Client: Which surface does my minibinder cover on its target, a response regulator from Mesorhizobium?

The target is MSISRISGSSSTTRICFAADTPLMQLAEEMLAALGYEPVGFDRSPAALNAFSADPGRFDLVLTDEVMPDMTGVELSGKLHEIRSDLPIVLMTGYGRTLRSRQLTAAGISEVIKKPLLSASVAQCLARHLHSG

The starting binder is HPKTEPEKALDWLQEQHQVYVNVLNMYKRMLKDGDGDKDQLKRLIKIFKREIKMLESIISNLKKIKSEKEAHAYLDRVLNV

Predicted starting complex, target first:
Amino acid sequence: MSISRISGSSSTTRICFAADTPLMQLAEEMLAALGYEPVGFDRSPAALNAFSADPGRFDLVLTDEVMPDMTGVELSGKLHEIRSDLPIVLMTGYGRTLRSRQLTAAGISEVIKKPLLSASVAQCLARHLHSG
Amino acid sequence: HPKTEPEKALDWLQEQHQVYVNVLNMYKRMLKDGDGDKDQLKRLIKIFKREIKMLESIISNLKKIKSEKEAHAYLDRVLNV
């Protein structure tokens, strides 16, 4: 597997990441090493507010499914209403099943199963991000 | 008999382990050959080593569990945090 995002470029792809603190720290390290600029939020309303204030700021959203205020599916739906072209990736735990219609309605482009593994994340992000 | 969910998970974990070992070896060779960004390769090598150790631990523990119910409980605990 090759790493298509190893670059010293001044133009860096920004990833909005919404998850609790331990997963946020792991994902931040992983995304940065893959060559992305992560912007992490430990609560879904904070992510929604930051996105609403500057909808063009992020190139992709990576969100956890289970969060206390809004679930990842609920957050995704709200973001999708603001920007329908935004790629949204949902992280789910073991044994979770989501219906395809629910995912499509919320604008979710792909679901990644935990544990969050760097090569899986890199491949998923490459599928949904354009080089240019 | 169709595979249980824990059996499917074990297959997937073993497949990921092999992929990650192969990629780690590629990064190590790239670093040795001076191919690519040295600092980025060092960070990726550190991350991949940690991910491989985690996969090995989960695989080893899961193989020791005989009960399907206990395998589900184990995977819920380690994969749903």

Consultant: It covers the target's helix around Glu29 and Ala33, the loop carrying Tyr94, and the stretch from Pro115 to Ser120, where another loop enters a helix. All structures and binding effects here are computed by a model, not measured. Each trial mutates the template, meaning the best binder so far.

Client: What does the first trial, alanine 9 to glutamate, do?

Consultant: Predicted binding is stronger, so this becomes the template. In the binder's first helix, Ala9 only grazes the target's Tyr94. Glutamate packs against that ring and forms a salt bridge with target Lys113, which binder Trp12 now also contacts. The longer reach probably helps.

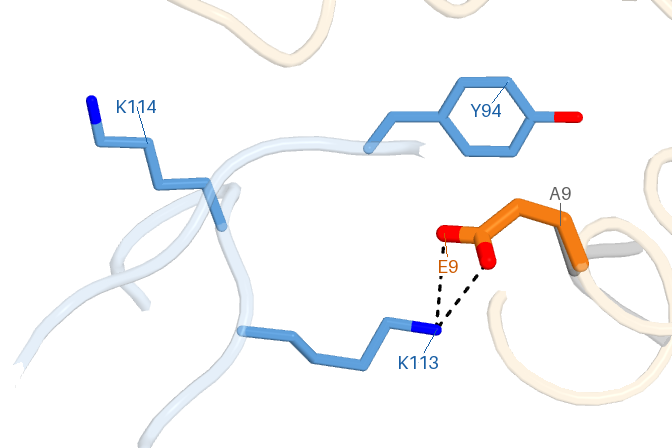
Alanine 9 to glutamate near Tyr94, Lys113 and Lys114, with the old side chain gray, the new one orange and target residues blue. The close-ups each come from a single predicted structure, whose polar contacts are dashed; only those that persist from model to model count as bonds in the text.

Client: And leucine 75 to phenylalanine, in the third helix?

Consultant: It weakens predicted binding, and leucine stays. Both side chains rest on the target's Tyr94, but binder Trp12 loses its contact with target Pro115. The bulkier ring may disturb nearby packing.

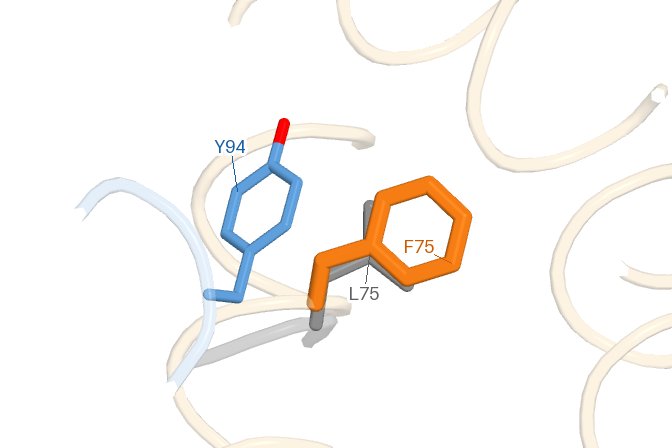
Leucine 75 to phenylalanine beside target Tyr94.

Client: What about glutamine 40 to isoleucine, in the second helix?

Consultant: Predicted binding is weaker, so the template keeps glutamine. Gln40 packs on the target's Ile6 and hydrogen-bonds to its Ala33 backbone. Isoleucine merely brushes target Arg5 and has no polar group for that bond, a likely cause.

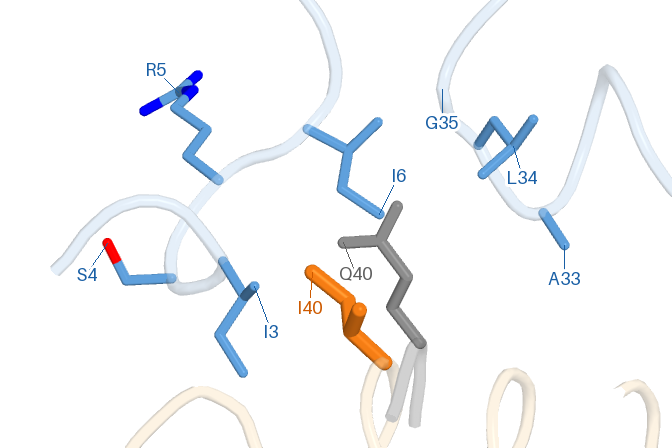
Glutamine 40 to isoleucine, with target Arg5, Ile6 and Ala33.

Client: How does glutamate 9 to isoleucine compare?

Consultant: Predicted binding is about the same, and Glu9 remains. Isoleucine gives up the salt bridge to target Lys113 but still packs on target Tyr94. This suggests that reaching the ring matters more than carrying a charge.

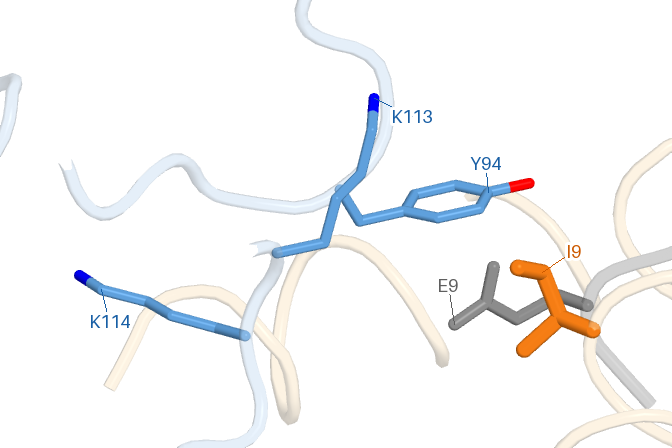
Glutamate 9 to isoleucine near target Tyr94, Lys113 and Lys114.

Client: Suppose we change leucine 79 to tyrosine, in the third helix?

Consultant: There is little change in predicted binding, so Leu79 stays. Tyrosine keeps leucine's contacts with the target's Tyr94 and Pro115 and adds Lys114. Binder Trp12 and Asn80 each lose some packing, which may offset the gain.

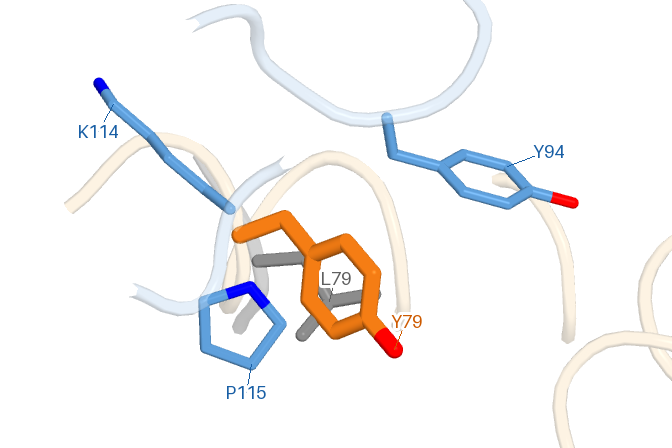
Leucine 79 to tyrosine, with target Tyr94, Lys114 and Pro115.

Client: What happens with glutamate 51 to leucine?

Consultant: Predicted binding is much weaker, and the mutation is dropped. From the second helix, Glu51 packs on the target's Leu117 and Ser118 and hydrogen-bonds to both the backbone and side chain of Ser118. Leucine cannot make those bonds and lies against target Leu26 instead, while the binder shifts position.

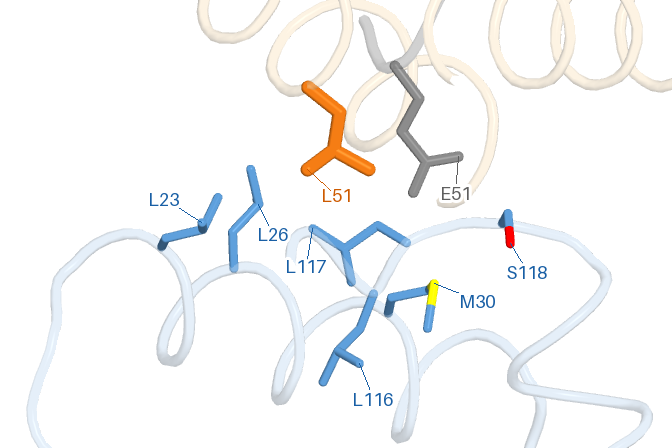
Glutamate 51 to leucine near target Leu26, Leu117 and Ser118.

Client: And valine 81 to leucine, at the binder's tail?

Consultant: It leaves predicted binding essentially unchanged, so valine is kept. Either residue only skims the target's Leu23 and Lys114, so the extra carbon seems to find little use.

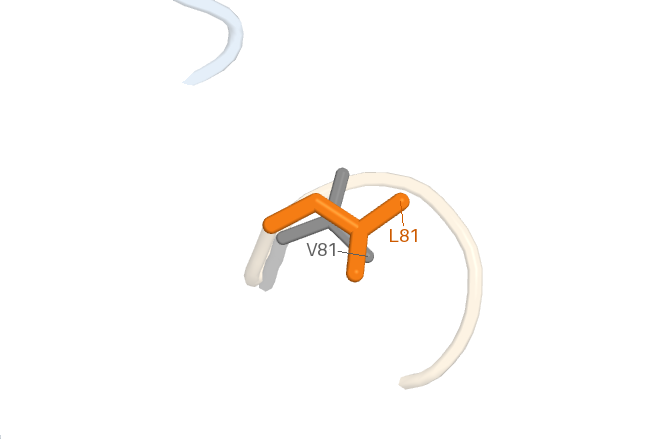
Valine 81 to leucine, with no target residue close enough to be drawn.

Client: How about leucine 55 to phenylalanine, in the second helix?

Consultant: Predicted binding comes out weaker, and Leu55 stays. The ring packs on the target's Leu117, which leucine hardly reaches. However, binder Gln16 and Tyr20 lose contacts with that same residue, and binder Trp12 leaves target Pro115. Phenylalanine appears to crowd its neighbors.

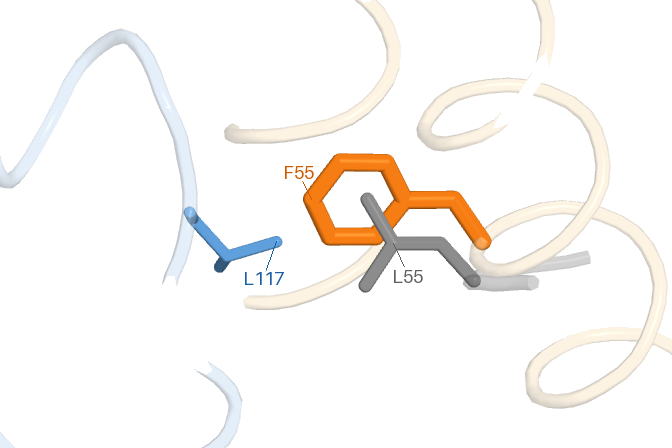
Leucine 55 to phenylalanine beside target Leu117.

Client: What does glutamine 40 to methionine give?

Consultant: Weaker predicted binding, so the template is unchanged. Methionine is flexible like glutamine, yet only grazes the target's Ala33 and Gly35. As with isoleucine, the bond to the Ala33 backbone disappears, suggesting that glutamine's amide is what counts.

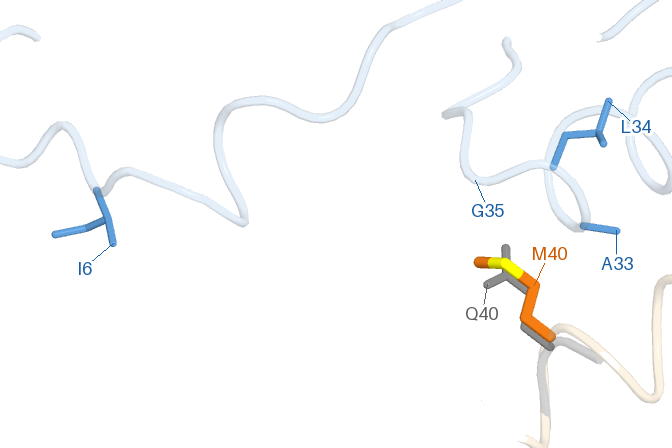
Glutamine 40 to methionine, with target Ile6, Ala33, Leu34 and Gly35.

Client: And glutamate 51 to isoleucine?

Consultant: Predicted binding is far weaker, and glutamate stays. The hydrogen bonds to the target's Ser118 vanish, isoleucine makes only glancing contact with its Leu26 and Leu117, and the binder moves. Hydrophobic surface seems a poor substitute for those bonds.

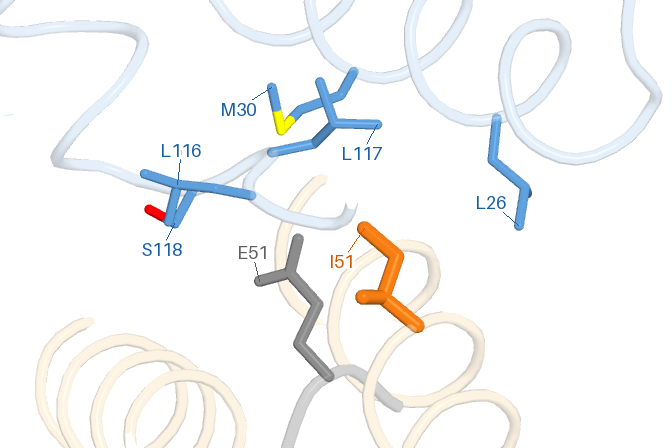
Glutamate 51 to isoleucine near target Leu26, Leu117 and Ser118.

Client: What about glutamate 51 to serine?

Consultant: This greatly weakens predicted binding and is also set aside. Serine is polar, but only brushes the target's Met30, Leu117 and Ser118, without bonding to them. Taken together, the substitutions suggest this position needs both length and a hydrogen-bond acceptor.

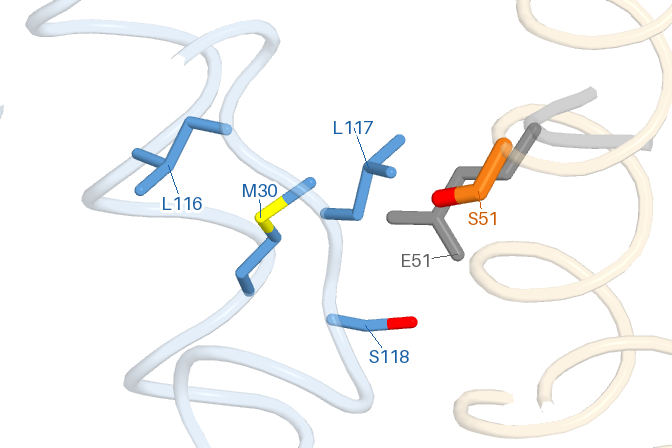
Glutamate 51 to serine near target Met30, Leu117 and Ser118.

Client: How does isoleucine 47 to alanine fare?

Consultant: Predicted binding is much weaker, so isoleucine remains. In the second helix, Ile47 packs against the target's Glu29. Alanine has no lasting target contact, and the binder settles differently. Isoleucine's bulk may brace the binder against this target helix.

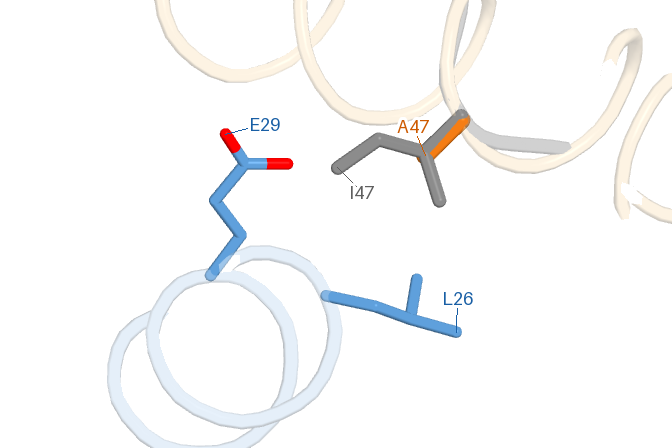
Isoleucine 47 to alanine near target Leu26 and Glu29, with the old binder laid onto the new pose.

Client: And tyrosine 20 to glutamate, in the first helix?

Consultant: Predicted binding is much stronger, making this the new template. Tyr20 packs on the target's Leu117 and Ala119 and hydrogen-bonds to the backbone from Leu117 through Ser120. Glutamate retains the Leu117 packing and the Ala119 bond, while binder Leu44 gains contact with target Leu34.

The contacts alone do not explain the gain. One possibility is that a carboxylate suits the start of this target helix, where backbone NH groups are exposed.

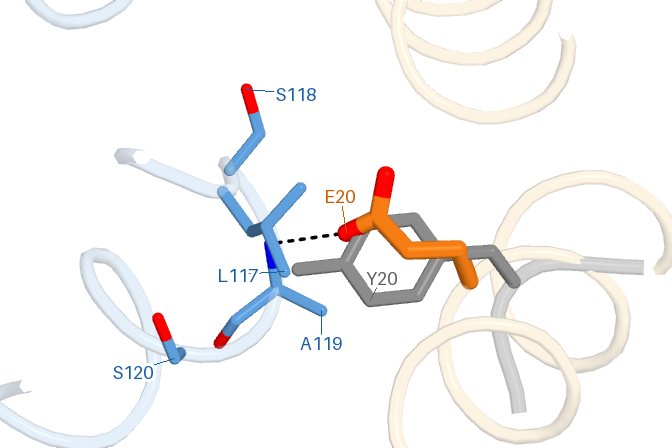
Tyrosine 20 to glutamate beside target Leu117, Ser118, Ala119 and Ser120.

Client: What about glutamine 16 to glutamate, one turn away?

Consultant: Predicted binding holds about level, and Gln16 is retained. Both similarly shaped side chains pack on the target's Leu117, so the charge appears to add little.

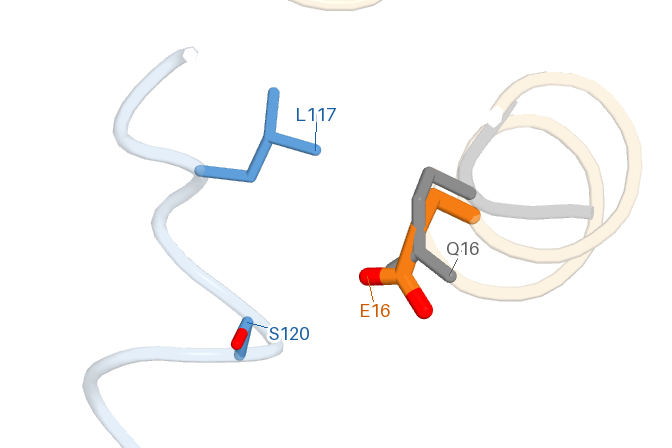
Glutamine 16 to glutamate near target Leu117 and Ser120.

Client: And aspartate 37 to glutamate?

Consultant: Again predicted binding is much the same, so aspartate stays. Neither residue makes a steady target contact from this binder loop.

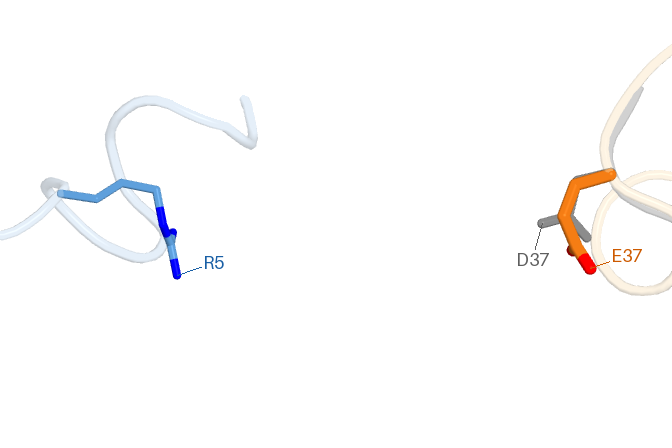
Aspartate 37 to glutamate, with target Arg5.

Client: What does glutamate 5 to lysine do, in the first helix?

Consultant: It makes no real difference to predicted binding and is not adopted. Both residues only graze the target's Tyr94, which probably explains why reversing the charge is tolerated.

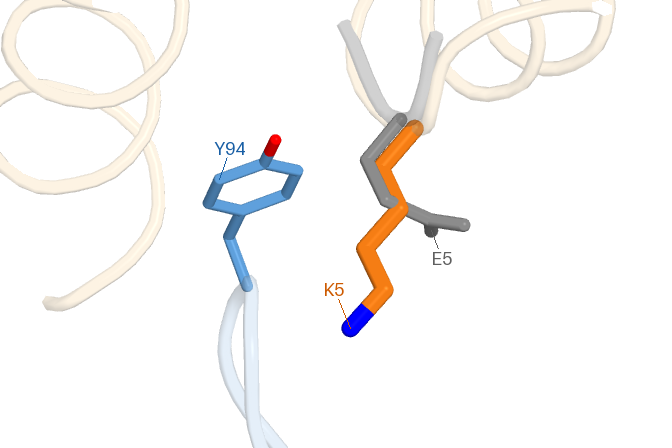
Glutamate 5 to lysine near target Tyr94.

Client: Which design is best overall?

Consultant: The one combining alanine 9 to glutamate with tyrosine 20 to glutamate. Its predicted binding is much stronger than the starting binder's, and its interface is modelled with confidence.

Its sequence is HPKTEPEKELDWLQEQHQVEVNVLNMYKRMLKDGDGDKDQLKRLIKIFKREIKMLESIISNLKKIKSEKEAHAYLDRVLNV

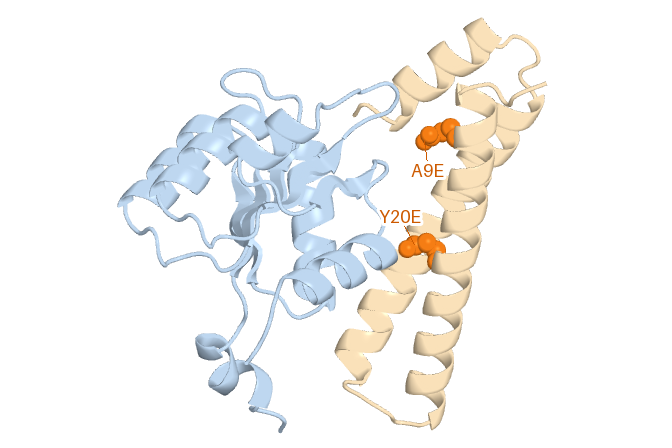
The whole final complex, with the target pale blue, the binder pale orange and side chains that differ from the start as orange spheres.

Client: So what does this target want from a binder?

Consultant: The predictions favor long, acidic side chains at the target helix beginning near Ser118, with binder Glu51 bonding to Ser118 and binder Glu20 to the Ala119 backbone. Along the other target helix, they favor a bulky residue like binder Ile47 against Glu29, and binder Gln40's amide at the Ala33 backbone. Binder position 9 benefits from reaching target Tyr94, with either glutamate or isoleucine.

Around those positions, binder Trp12, Met54, Leu55, Leu75 and Leu79 supply hydrophobic packing over the target's Tyr94, Pro115 and Leu117. Binder positions 5, 37 and 81 seem indifferent to the changes tried. The predictions argue against hydrophobic replacements at 40 and 51, short side chains at 47 and 51, and phenylalanine at 55 or 75.